# Mutating a minibinder against a PEBP-like protein

The target was a PEBP-like protein from Sordariomycetes.

Target sequence: MWFTSVLSWALLGGLVAGQTPARFTPSVSKHLNVVYGNKAVNPPGTSFTKAETAQIPTFGLNETLTGTYLFIMIDLDVKLGAGARQPLLHAMIRDVKATGKTHASGFNILSSTQTGPASYFGPSPPVERPPYPHSYVFLLYEQPADFTVPASQRQTVSSRFNFNMAAFAQAAGLTVPLAGNYLNVTGV

Starting binder sequence: DDEELEKLMEEMEKRIEEKGIYYENKGDKVPFDEDGTPNVAMTYFLLVHADEEDRKKLMELLKSR

Backbone model:
């Protein structure tokens, strides 16, 4: 039975954390490969800087992919004045497809010629006292046929603020996320 | 309207600069993108650094679009 019992406790801790923060819904167990330059987001929750994340990352999955996908990035921790932490949409990139290229680390690279409906803008969290790392969640969804931003969601996608992933998924007819990841950035 | 929004954003940037806080995204220092939507990086900067009165007013104008 094994050193497996000890590894099971360590693995259980990692499995509970999943690929996105435990406080985030939806949960997802499949790792999305996300790489900024030569730095991979691995493990989920790795710390990055504003400079390292300024441009859209390279991303993909280990499997061969033939569909059309939606790439989403969310800051979970935006605080405006005395208000509660709120999610902010950093990217929503439609028409993501396999490129036919393999990243040096072995995953199949996905990309899109589209920049929208919400173009990537990189993490820029403010300095906080005490310091507060912001968590930036990545999600990959299968894109529904004839996908558009639902009318009920157009304001939040345009403004980016108070972006509720669960509400968007329900309105847009998204299923469960195919894969996810996250990174942390602290304002300096 | 967009004139009022642009004026407020410009005034807010000045007030934030008086605190010693500067917008560092040189290439993105425009109030509106080509499609007429407010520049997201500038809007984010203004909202996170503004005093409460300015934040409220900017949020109000953004919602009315």
């Amino acid at each position: 039975m094994w050193f497996t019992s000890v590894l099971s406790w360590a693995l259980l801790g990692g499995l509970v954390a999943g690929q996105t923060p435990a406080r985030f819904t939806p949960s997802v167990s499949k790792h999305l490969n996300v790489v900024y330059g030569n730095k991979a987001v691995n493990p989920p929750g790795t710390s990055f800087t504003k400079a390292e994340t300024a441009q859209i990352p390279t991303f993909g999955l280990n499997e061969t992919l033939t569909g059309t996908y939606l790439f989403i990035m969310i800051d979970l921790d935006v605080k405006l004045g005395a208000g509660a932490r709120q999610p902010l949409l950093h990217a929503m990139i439609r028409d993501v497809k396999a490129t036919g290229k393999t990243h040096a680390s072995g995953f199949n690279i996905l990309s899109s010629t589209q920049t929208g409906p919400a173009s990537y803008f990189g993490p820029s969290p403010p300095v906080e006292r005490p310091p507060y790392p912001h968590s930036y969640v990545f999600l990959l969804y299968e894109q529904p046929a004839d996908f558009t931003v639902p009318a009920s969601q157009r304001q939040t996608v345009s403004s980016r603020f108070n972006f509720n992933m669960a509400a968007f998924a329900q309105a847009a007819g998204l299923t469960v996320p195919l894969a996810g990841n996250y990174l942390n950035v602290t304002g300096v | 309207d967009d004139e009022e929004l642009e004026k407020l954003m410009e005034e807010m940037e000045k007030r934030i600069e008086e605190k010693g806080i500067y917008y560092e995204n040189k290439g993105d220092k425009v109030p509106f993108d080509e499609d007429g939507t407010p520049n997201v990086a500038m809007t984010y900067f203004l909202l996170v650094h503004a005093d409460e009165e300015d934040r409220k007013k900017l949020m109000e104008l953004l919602k009315s679009r």

All structures and binding effects described here were predicted by computation, and none was measured.

## Step 1: E24A+N25W+Y44Q+R55V

The combination E24A+N25W+Y44Q+R55V ranked far worse than the starting binder, which remained the parent sequence. Binder Y44, in helix 2, had nestled among target V78, L88, F121, S124 and F161 and hydrogen-bonded to the S124 backbone. R55, in helix 3, had rested on target L80, while the binder's loop residues E24 and N25 made little or no contact.

The variant could not be placed reliably on the target. Losing the tyrosine ring from a largely hydrophobic patch was a plausible cause, but the four mutations were not separated.

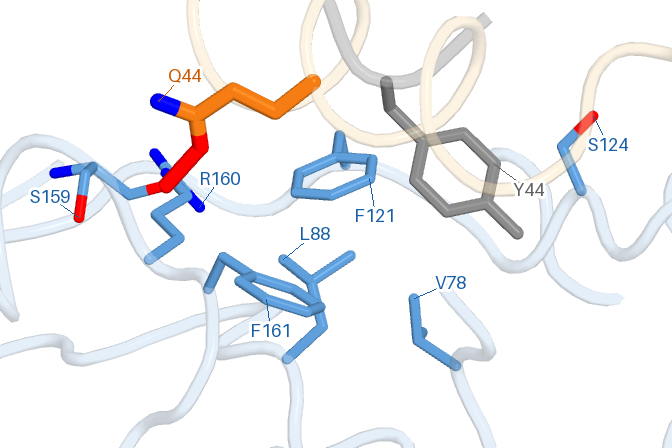
Binder mutation Y44Q, with the old side chain gray, the new one orange and target residues including V78, L88, F121, S124 and F161 blue. In every panel, a dashed line is a polar contact in that particular model; the text follows the consensus of the predictions, so the two can differ.

## Step 2: L47G

L47G scored far below the parent sequence and was dropped. The leucine in binder helix 2 had lain against target F161, and with glycine no dependable binding arrangement emerged. Glycine offers an aromatic ring no side chain and tends to loosen helices, so either effect could have contributed.

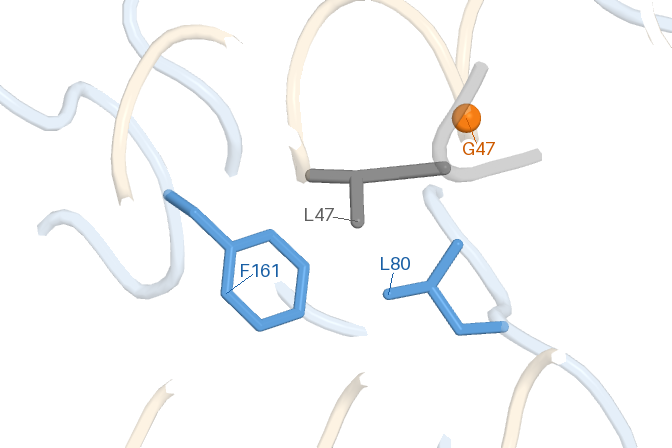
Binder mutation L47G beside target L80 and F161.

## Step 3: A41P

With A41P, the design was expected to be a stronger binder, and it became the parent sequence. The alanine in helix 2 had only grazed target F121, whereas proline settled against it. The nonpolar ring probably supplied extra surface for the phenylalanine, and proline is often tolerated near the start of a helix.

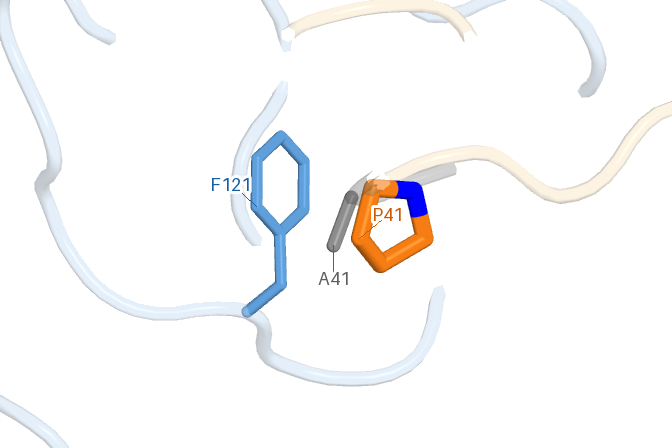
Binder mutation A41P with target F121.

## Step 4: V40Y

V40Y ranked far worse than the parent sequence and was discarded. Valine, early in binder helix 2, had contacted target F121 and R160. Tyrosine kept R160 but met F161 in place of F121, suggesting that the large ring could not fit where the compact valine had sat.

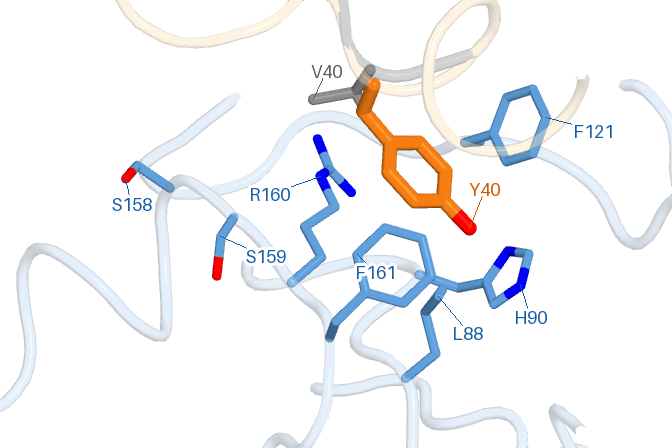
Binder mutation V40Y among target residues including F121, R160 and F161.

## Step 5: V40K

V40K scored far below the parent sequence, so valine stayed. Its contacts with target F121 and R160 gave way to a complex too uncertain to interpret. Lysine would have brought a long, positively charged side chain next to the target's arginine, probably a poor substitute for compact nonpolar packing.

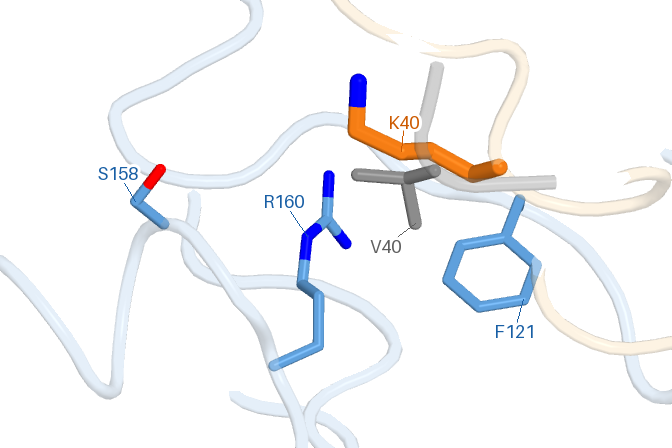
Binder mutation V40K with target F121, S158 and R160.

## Step 6: L47A

L47A ranked better than the parent sequence and was carried forward. Although smaller than leucine, alanine still reached target F161 from helix 2. Elsewhere, binder Y44 picked up target V78, as in the starting design, and helix 3 residues M59 and K63 gained target F161 and Q155, respectively. Binder H49 lost target P126.

The shorter side chain may have let helix 3 approach the target. Unlike glycine, alanine also retains a methyl group and favors a helix, which could explain why the two truncations fared so differently.

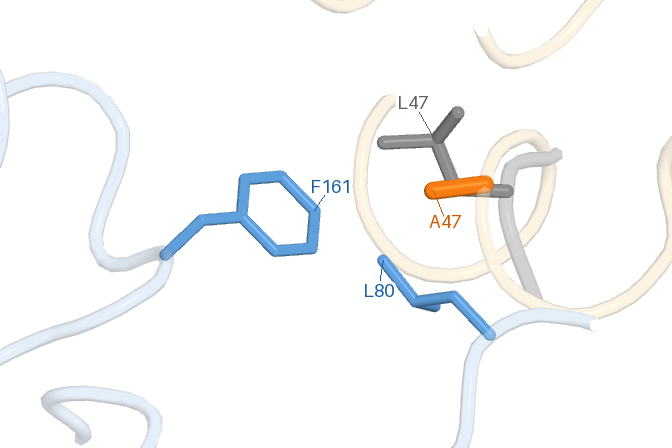
Binder mutation L47A beside target L80 and F161.

## Step 7: V30P

V30P scored about level with the parent sequence and was not adopted. Neither valine nor proline at this binder loop position made lasting contact with the target, consistent with a tolerant site outside the interface.

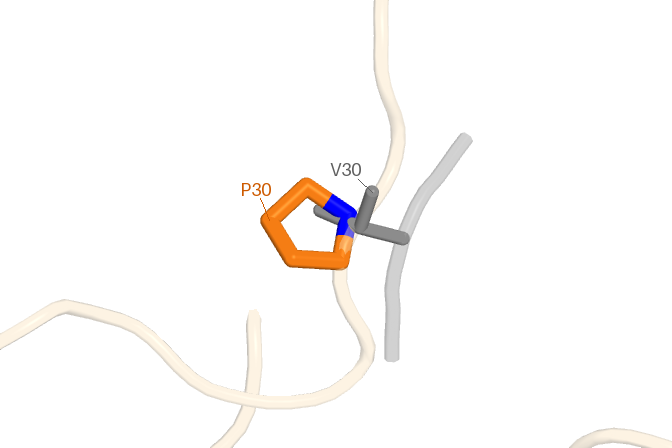
Binder mutation V30P, with no target residue near enough to draw.

## Step 8: E6K+T37I+M42L+T43V

The E6K+T37I+M42L+T43V variant was expected to be a weaker binder than the parent sequence and was set aside. Binder positions 6 in helix 1, 37 in a loop and 42 in helix 2 had no persistent target contact before or after. Also in helix 2, T43 had brushed target F161, and valine engaged that ring more fully. The contacts therefore did not explain the decline, and no single mutation could be blamed.

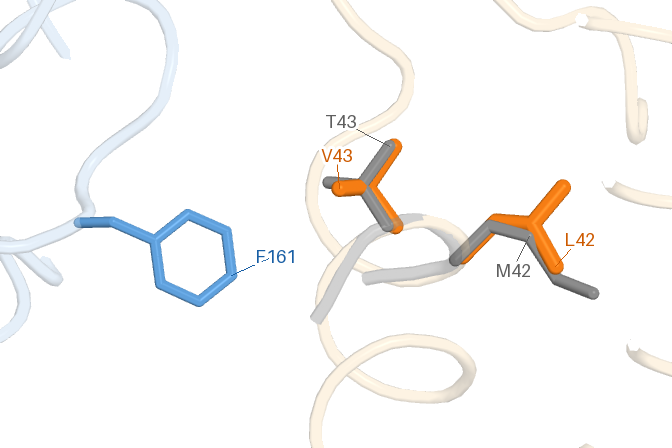
Binder mutations T43V+M42L with target F161.

## Step 9: E24K

E24K ranked worse, leaving the parent sequence unchanged. In that design, the binder's loop residue E24 formed a salt bridge with target K50. Lysine held no stable contact there, probably because the charge reversal replaced attraction with repulsion.

The binder also shifted. Its P41 gained target R160, its A47 gained target L80, and its L62 made a backbone hydrogen bond to target Q155. Meanwhile, binder V40, Y44 and K63 lost target R160, V78 and Q155, respectively.

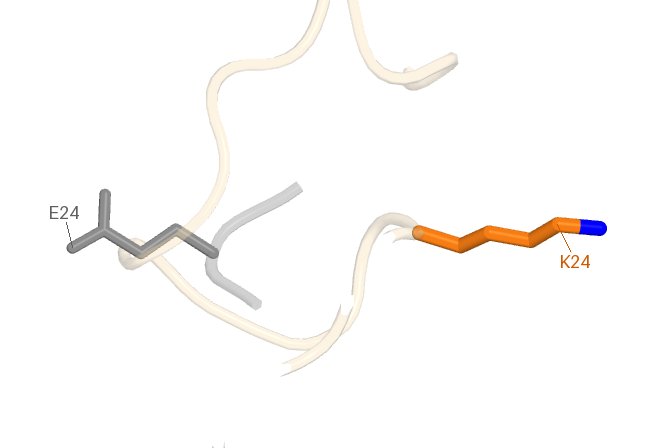
Binder mutation E24K, with the old binder overlaid on the new pose and no target residue close enough to show.

## Step 10: V40K+V48A+R55G+K63R

Together, V40K+V48A+R55G+K63R scored far below the parent sequence, and none was kept. In binder helix 2, V40 had met target F121 and R160, and V48 had met target P126. In helix 3, R55 and K63 had rested on target L80 and Q155, respectively. The variant yielded no trustworthy complex. V40K had been damaging alone and may have been sufficient here, so the effects of the other mutations remained unknown.

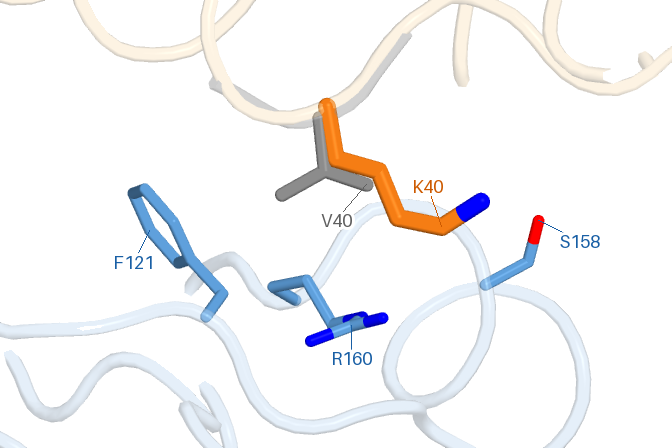
Binder mutation V40K, with the variant superimposed on the earlier design's pose beside target F121, S158 and R160.

## Step 11: K26M+V40P+M59L+K63F

K26M+V40P+M59L+K63F scored above the parent sequence and replaced it. In the binder's loop, M26 reached target S124, where lysine had found no steady partner. P40 preserved valine's contacts with target F121 and R160. In helix 3, L59 stayed on target F161, while F63 kept target Q155 and added S159 and F161.

Binder H49 also regained target P126, and binder E24 exchanged its salt bridge with target K50 for a backbone hydrogen bond. Replacing two lysines with nonpolar residues plausibly extended the packing, although this step alone could not divide the credit.

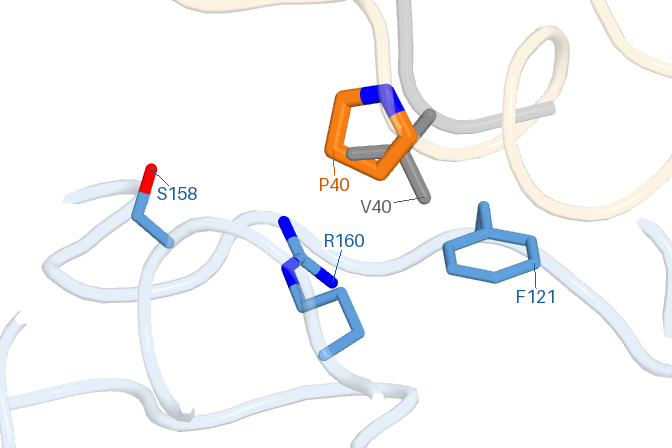
Binder mutation V40P with target F121, S158 and R160.

## Step 12: L62F

L62F was expected to give a much weaker binder than the new parent sequence and was rejected. The helix 3 leucine had only skimmed target Q155 and F161, while phenylalanine lay against target S159. The rigid ring may have disturbed the neighboring fit, but the contacts alone did not account for so large a drop.

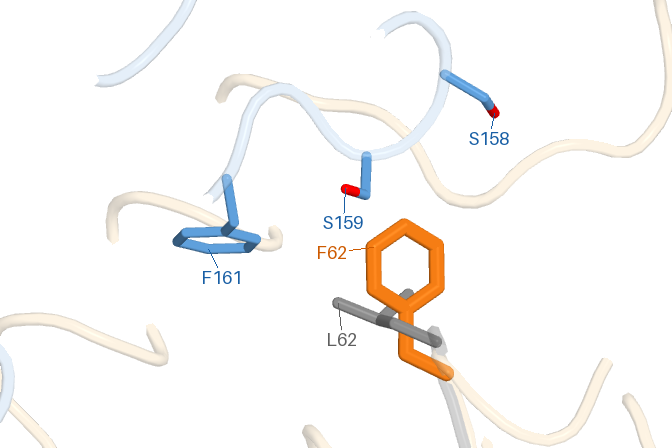
Binder mutation L62F near target S158, S159 and F161.

## Step 13: M26D

M26D ranked far worse than the parent sequence, so methionine was retained. This binder loop residue had leaned on target S124. Aspartate lost the contact, and the binder moved on the target. A short, charged side chain probably could not reproduce methionine's reach and would be costly to shield from water.

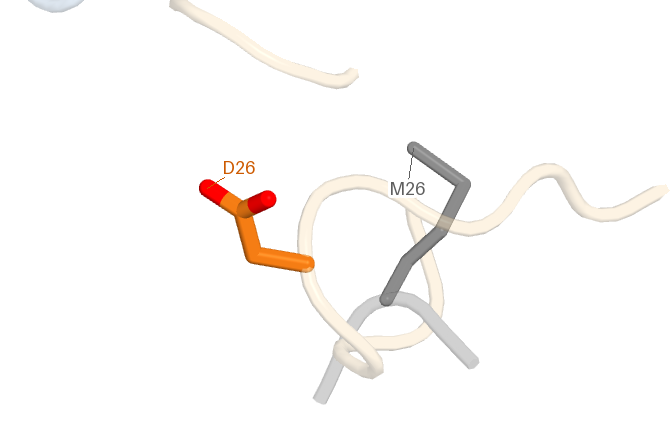
Binder mutation M26D, with the old binder overlaid on the new pose and no target residue within drawing range.

## Step 14: P31F+P40V+H49N+F63Q

The set P31F+P40V+H49N+F63Q scored below the parent sequence and went no further. Binder loop position 31 stayed off the interface, and V40 met target F121 and R160 as proline had. However, N49 in helix 2 lost target P126, and Q63 in helix 3 kept only target Q155.

Binder E24 also lost its hydrogen bond to target K50, and binder M26 and Y44 parted from target S124 and V78, respectively. Removing the rings at binder positions 49 and 63 was a reasonable explanation, though neither mutation was isolated.

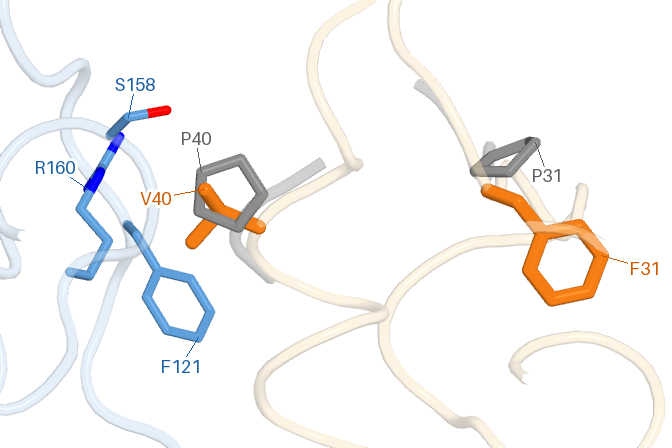
Binder mutations P40V+P31F with target F121, S158 and R160.

## Step 15: F63H

With F63H, the design was expected to be a weaker binder, and the parent sequence stood. From helix 3, phenylalanine had spanned target Q155, S159 and F161, whereas histidine made only glancing contact with Q155. Binder L62 gained target F161, evidently without making up the difference. The site seemed to prefer a hydrophobic ring to a smaller, more polar one.

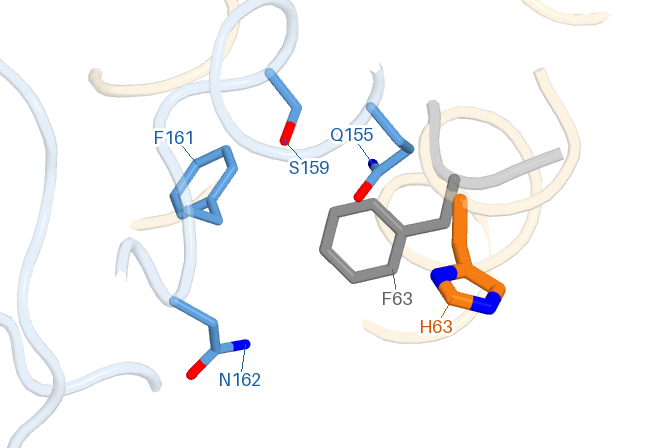
Binder mutation F63H with target Q155, S159, F161 and N162.

## The resulting design

The best design came from step 11 and carried K26M+V40P+A41P+L47A+M59L+K63F. It ranked far better than the starting binder, and its interface was predicted with confidence.

Final binder sequence: DDEELEKLMEEMEKRIEEKGIYYENMGDKVPFDEDGTPNPPMTYFLAVHADEEDRKKLLELLFSR

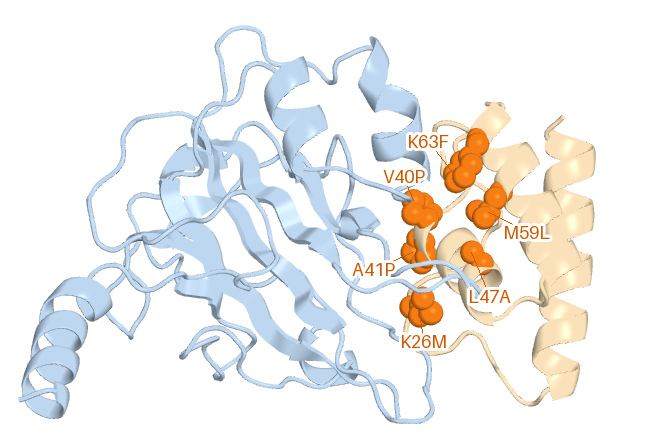
The whole final complex, with the target pale blue, the binder pale orange and side chains that differ from the start as orange spheres.

## What this target wanted from a binder

The predictions favored nonpolar side chains of suitable size around target F121 and F161. In binder helix 2, that meant compact proline or valine at 40, proline at 41 and alanine at 47. Binder Y44 covered target V78, L88, F121 and S124 and hydrogen-bonded to the S124 backbone, so it appeared central, though it was never mutated alone. In helix 3, the favored design set L59 and F63 against target F161, with phenylalanine preferred over histidine at 63.

Around this core, the models favored binder methionine at 26 against target S124 and glutamate at 24 near target K50. Binder H49 and R55 added contacts with target P126 and L80, although their individual value was untested.

The predictions disfavored a bulky or positive side chain at binder position 40, glycine at 47, lysine at 24, aspartate at 26 and phenylalanine at 62. Greater size was no general remedy: phenylalanine suited position 63 but not its neighbor, and at 47 alanine outranked leucine.